A helical minibinder against adenosylcobinamide kinase

Target, adenosylcobinamide kinase from Eubacteriales (possibly a single domain): MILIIGGNSQGKLQFAQEMLQIENEMISDGGTCQLEEAFEKPLLNNLHLLISRLKQQGLDPYSFIEQGIENKPEITIICDELGLGVVPIDREERELQELTGRLLCDLARRAAQVYRVHCSIPVKIKG

Starting binder, 65 residues: SEREIKISLIIALIRWAISLIRRIIRNIREAMRHHLSREIRRKIMKDIRDLMRAIRRIMRTIGQL

Predicted complex (target, then binder):
């Protein structure tokens, strides 16, 4: 598994598409895809939005993502680092931010490679 | 390495192709048991197009190794 992280709109998707040389049709959008199809394609974008959708439906994001990755170990996943410098006032947003942060730590431990993208500059931090 | 990334992509594409084949077969079986809906036919045709994309990319990526 390859994990790509960074703040919102930092160029993560562009970096992933350049690295993998893949078309838009090979990308799942965590914000809009069918939940059961989220991990089917080679690249899953917007994991943070998928986590939000899973939480809203009362599903356990840990179990859902674990099952998805177990059967697709060579997937590339893109996720926003939430809460960089801003603590949300809303309790649900703060809980989502904390949940996403814990999930990213677990995913980074499992990933073969981790990239962090800041202002369109990727840095390989694992692998 | 660039080679490791290409191999990983090939494996990911193969797994996507397997998933598409399974869903195509499931939807064909459903169509044979019930009237083929416009929605089910559209899903089957989309999955076939995606399968052909995956196969073409697999072949191209193998050629780049």
């Amino acid at each position: 598994m390859i994990l790509i992280i960074g703040g919102n709109s930092q160029g993560k998707l562009q970096f992933a598409q350049e690295m993998l040389q893949i078309e838009n049709e090979m990308i799942s959008d965590g914000g809009t895809c069918q939940l059961e199809e989220a991990f089917e394609k080679p690249l899953l974008n917007n994991l943070h939005l998928l986590i939000s959708r899973l939480k809203q439906q009362g599903l356990d994001p840990y179990s859902f993502i674990e099952q998805g990755i177990e059967n697709k170990p060579e997937i590339t996943i893109i996720c926003d680092e939430l809460g960089l410098g801003v603590v949300p006032i809303d309790r649900e947003e703060r809980e989502l931010q904390e949940l996403t942060g814990r999930l990213l730590c677990d995913l980074a431990r499992r990933a073969a490679q981790v990239y962090r993208v800041h202002c369109s500059i990727p840095v390989k931090i694992k692998g | 390495s660039e080679r490791e990334i290409k191999i990983s992509l090939i494996i990911a594409l193969i797994r996507w192709a397997i998933s598409l084949i399974r869903r195509i077969i499931r939807n064909i079986r459903e169509a044979m048991r019930h009237h083929l809906s416009r929605e089910i036919r559209r899903k089957i045709m989309k999955d076939i197009r995606d399968l052909m994309r995956a196969i073409r990319r697999i072949m191209r990526t193998i050629g780049q190794l």

The site is a patch of loops and adjoining helix, where the target's Ile22, Met26 and Pro42 offer nonpolar surface amid glutamates and lysines. The binder's first helix lays Leu9, Ala12, Leu13 and Trp16 across this patch, while its Arg23 pairs with the target's Glu37 and Glu40. From the second helix, Arg53 forms a salt bridge with target Glu23. The structures and all effects on binding are computed predictions, not measurements. Each mutant is built on and compared with the baseline, meaning the best design so far, which is initially the starting binder.

1. R57A changes an arginine in the binder's second helix that hydrogen-bonds to the backbone of target Leu20 and Gln21 and lies against Gln21, Ile22 and Met26. The mutant is predicted to bind more tightly and becomes the baseline. Ala57 touches only Met26, while binder Leu9 now reaches target Leu20. Removing the long side chain may let the helices settle more comfortably, outweighing the lost hydrogen bonds.

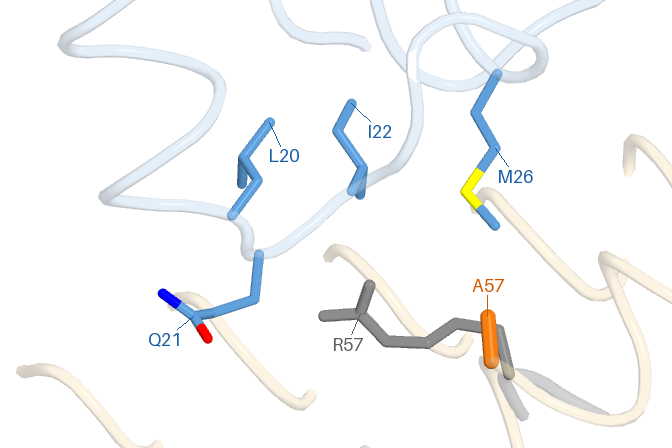
R57A, with the old side chain in gray, the new one in orange, and target Leu20, Gln21, Ile22 and Met26 in blue. Dashes in these pictures mark polar contacts in a single prediction; the discussion ignores those that don't recur across predictions.

2. A12S+M52P alters both helices. Ala12 rests on target Pro42 and Glu74, with a backbone hydrogen bond to Lys72, whereas Met52 has no stable contact with the target. By the model, this mutant is less likely to bind. Ser12 adds a hydrogen bond to Lys72, but binder Trp16 loses Pro42 and Leu9 loses Leu20. Proline disrupts helical backbones and is the natural suspect, though this pair alone cannot establish that.

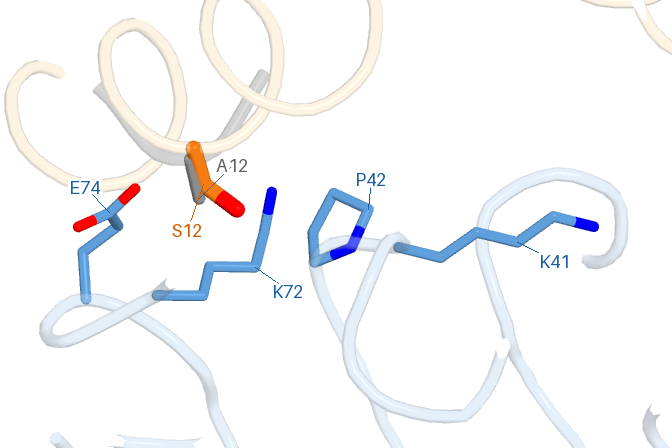
A12S beside target Lys41, Pro42, Lys72 and Glu74.

3. K46R keeps a positive charge at a second-helix position where the lysine sits near the target's similarly charged Lys41. Predicted binding is far weaker, and the baseline stays. The model cannot place this binder reliably on the target, so there are no trustworthy contacts from which to explain the drop.

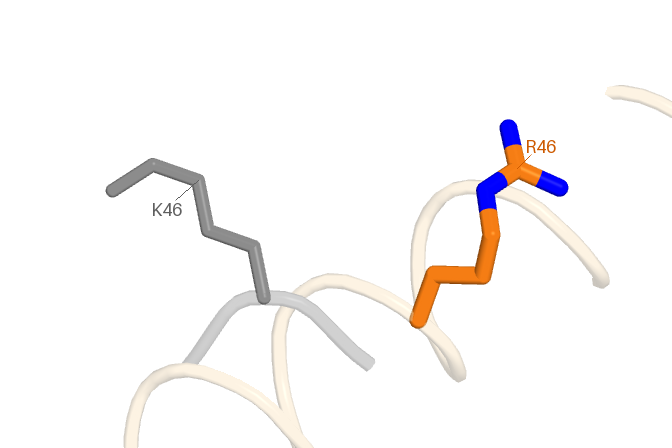
K46R laid onto the earlier design's pose, with no target residue close enough to draw.

4. E2Q removes a negative charge near the start of the first helix, where Glu2 makes no lasting contact with the target. The model finds the mutant far less likely to bind, and again gives no dependable placement. An acidic residue can stabilize a helix's amino end, but that is only a conjecture here, and the contacts offer no explanation.

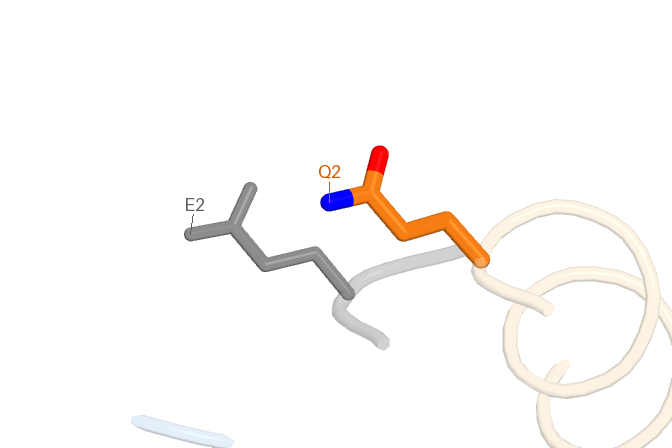
E2Q superimposed on the earlier design's pose, with no target residue in drawing range.

5. D50Q replaces a second-helix aspartate that only grazes target Glu25. This mutant is predicted to bind more weakly. Gln50 brushes target Lys41 instead, binder Lys46 is no longer near that lysine, and Leu9 loses target Leu20. Removing an acid beside a glutamate might look helpful, but perhaps the accompanying shifts cost more than the repulsion did.

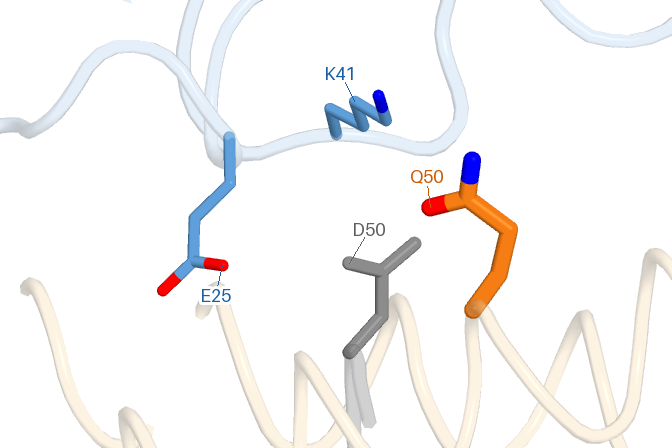
D50Q with target Glu25 and Lys41.

6. H35G falls in the binder's loop between the helices, where His35 has no persistent target contact. The mutant is predicted to bind far more tightly, so H35G joins R57A in the baseline. Gly35 does not engage the target either, leaving the gain unexplained by contacts. Glycine allows backbone angles that other residues disfavor, and it may ease the turn that positions the helices.

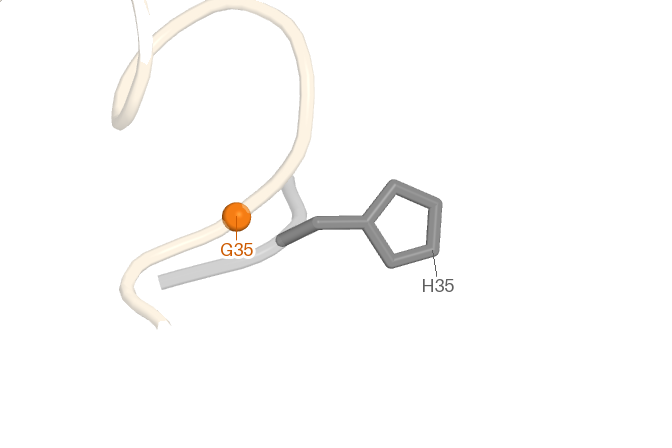
H35G, with no target residue near enough to show.

7. L9Y+Q64M changes Leu9, now resting on target Ile22 and Pro42, and Gln64, which skims target Gln21 from the end of the second helix. The result is far less likely to bind, by the model. Tyr9 keeps the leucine's partners and adds Leu20, and Met64 lies against Gln21, but binder Arg15 and Ala57 lose their packing against Lys72 and Met26, respectively. The larger ring may unsettle the fit, although either change could be responsible.

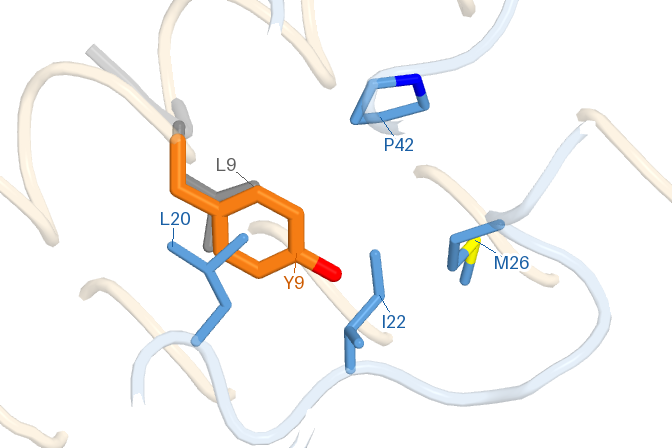
L9Y among target Leu20, Ile22, Met26 and Pro42.

8. I11K puts a charge on the first helix, where Ile11 leans on target Glu74. Predicted binding is essentially unchanged, and the baseline stands. Lys11 lies against the same glutamate without forming a salt bridge, while binder Arg15 gains target Pro73 and Leu9 loses Pro42. The hydrocarbon stem of the lysine probably stands in for the isoleucine.

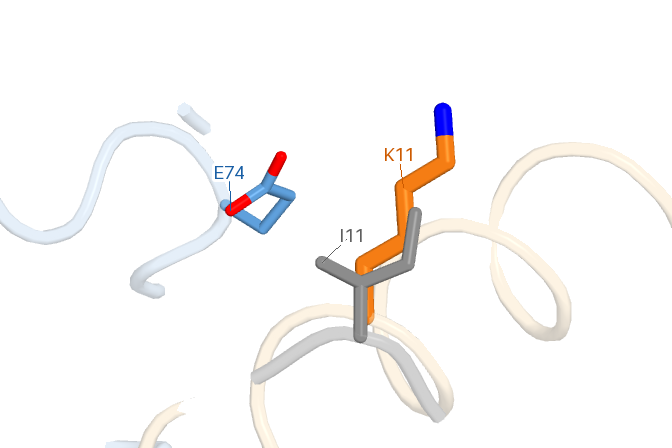
I11K next to target Glu74.

9. L9R+A57I replaces Leu9, on target Ile22 and Pro42, together with Ala57, on target Met26. The model expects weaker binding. Arg9 hydrogen-bonds to Gln21 and to the backbone of Leu20 and Gln21, and it touches Met26, but it gives up Ile22 and Pro42. Ile57 contacts Glu23 and Met26, while binder Trp16 loses Met26. The new polar contacts seem a poor trade for the original nonpolar fit, though added bulk at 57 may also contribute.

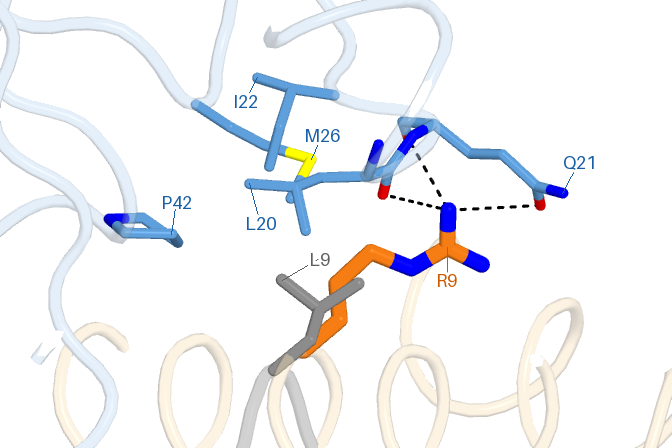
L9R with target Leu20, Gln21, Ile22, Met26 and Pro42.

10. S8T+A12S changes successive turns of the first helix. Ser8 only just reaches target Glu74, and Ala12 sits on Pro42 and Glu74 with its backbone bond to Lys72. By the model, the mutant is about as likely to bind as the baseline, and neither change is kept. Thr8 makes fuller contact with Glu74 and Ser12 adds a hydrogen bond to Lys72. These small additions apparently fit without buying anything.

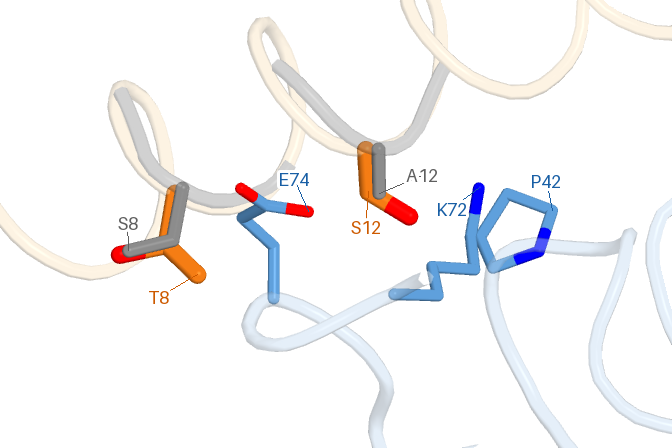
S8T and A12S alongside target Pro42, Lys72 and Glu74.

11. W16S swaps out the first-helix tryptophan that spans target Met26, Glu40, Lys41 and Pro42. The mutant is predicted to bind far more weakly. Ser16 hydrogen-bonds to Lys72 and the backbone of Glu40, but the ring's packing is gone, and binder Ala57 also loses Met26. The broad indole probably anchors the interface by covering surface that a small polar side chain cannot.

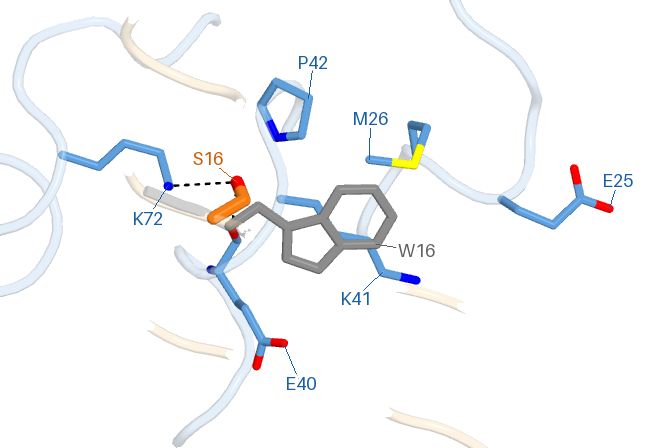
W16S with target Glu25, Met26, Glu40, Lys41, Pro42 and Lys72.

12. A12L enlarges the alanine that sits against target Pro42 and Glu74 and makes a backbone bond to Lys72. Binding becomes far less likely, by the model. Leu12 additionally reaches target Ile75, but the backbone bond disappears, binder Ile11 leaves Glu74, Arg15 loses its salt bridge to that glutamate, and Trp16 leaves Met26. The leucine probably acts as a wedge where the helix needs to lie close.

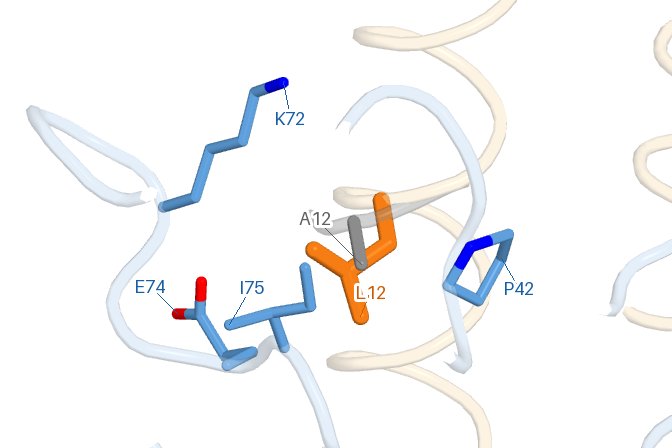
A12L against target Pro42, Lys72, Glu74 and Ile75.

13. I11K+K46R combines changes at Ile11, which contacts target Glu74, and Lys46, which lies near target Lys41. The pair is predicted to bind more tightly, and both enter the baseline. Lys11 stays on Glu74, Arg46 forms a salt bridge with target Glu37, and binder Arg15 gains Pro73. Since I11K alone made little difference on the same baseline, the new salt bridge is a plausible cause. Yet K46R alone fared very poorly before H35G, so any benefit seems to depend on Gly35, Lys11 or both.

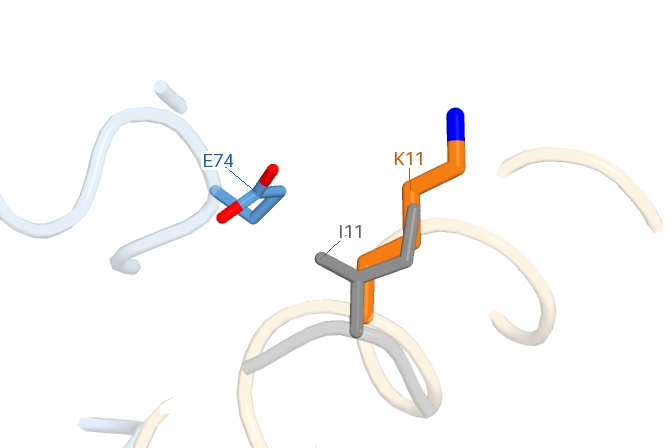
I11K and the target's Glu74.

14. R23Q neutralizes the first-helix arginine that pairs with target Glu40. Far weaker binding is predicted. Gln23 makes only glancing contact with Glu37, and further away, binder Ala12 loses its backbone bond to Lys72 while Arg60 switches from target Gln21 to Glu23. The salt bridge from Arg23 probably helps hold the whole binder in register.

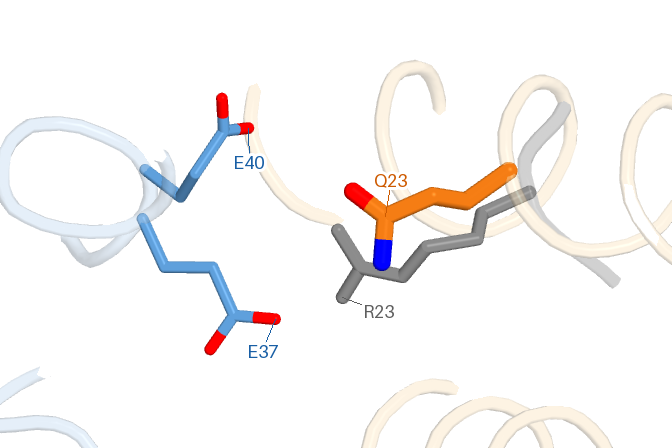
R23Q near target Glu37 and Glu40.

15. A12S now comes alone, replacing the alanine that contacts target Pro42 and Glu74 and bonds through the backbone to Lys72. The model sees no appreciable difference in binding, so alanine remains. Ser12 gains a hydrogen bond to Lys72 but loses Pro42, and binder Arg15 loses its packing against Glu74, effects that may cancel. This tolerance of serine strengthens the suspicion that proline was the problem in mutant 2.

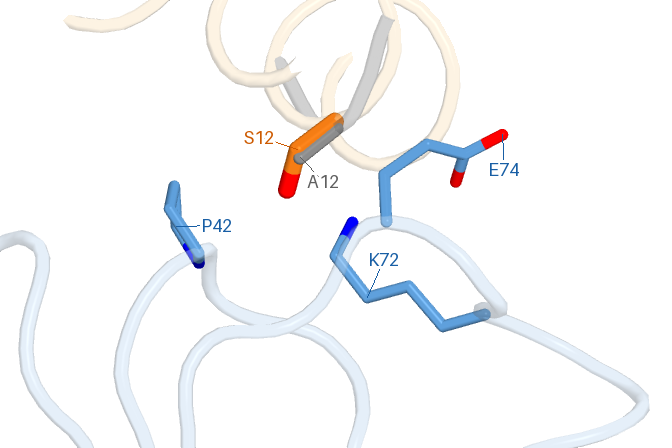
A12S with target Pro42, Lys72 and Glu74.

16. S8K lengthens and charges a first-helix residue that is in marginal contact with target Glu74. This mutant is less likely to bind, by the model, and is not kept. Lys8 lies against Glu74 but forms no salt bridge. Threonine made a similar contact without penalty in mutant 10, so the contact itself does not explain the loss, and the lysine's length or charge may be responsible.

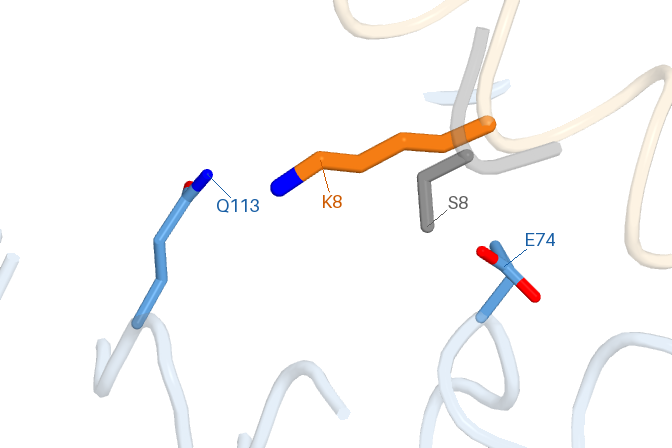
S8K beside target Glu74 and Gln113.

The best design is mutant 13, which carries I11K+H35G+K46R+R57A relative to the start. It is predicted to bind far more tightly than the starting binder, with a confidently modelled interface.

Final binder: SEREIKISLIKALIRWAISLIRRIIRNIREAMRHGLSREIRRKIMRDIRDLMRAIRAIMRTIGQL

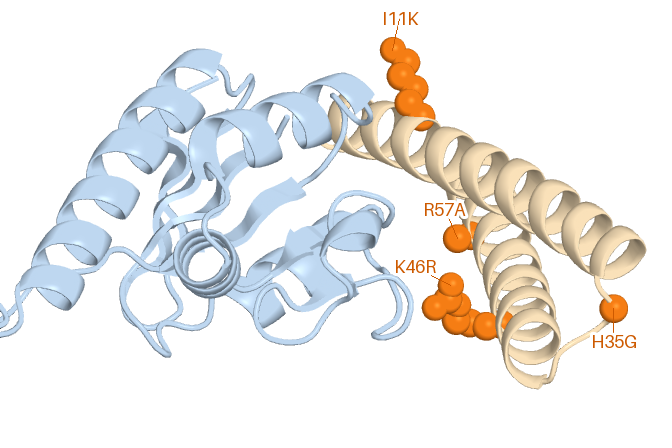
The whole final complex, with the target in pale blue, the binder in pale orange, and side chains that differ from the start as orange spheres.

Against this target, the predictions favor a close-lying helix with a nonpolar face. Binder Trp16 supplies a broad ring over target Met26 and the stretch from Glu40 to Pro42. Leu9 covers Leu20, Ile22 and Pro42, supported by Ile5 on Met19 and Leu13 on Pro42. Binder position 12 should stay small, either alanine or serine, and alanine is preferred to arginine at 57. Position 11 accepts isoleucine or lysine, and position 8 serine or threonine.

Around that core, the model favors arginines that reach the target's glutamates: Arg23 to Glu40 and, with Gly35 and Lys11 present, Arg46 to Glu37. Arg53 also pairs with Glu23, although it, like Ile5 and Leu13, is never varied. Residues away from the interface matter too, with glycine favored in the loop at 35 and glutamate over glutamine at 2. The predictions argue against shrinking Trp16, neutralizing Arg23, and placing leucine at 12, lysine at 8 or glutamine at 50. Tyrosine or arginine at 9 and proline within the second helix also look unfavorable, though that evidence comes only from paired changes.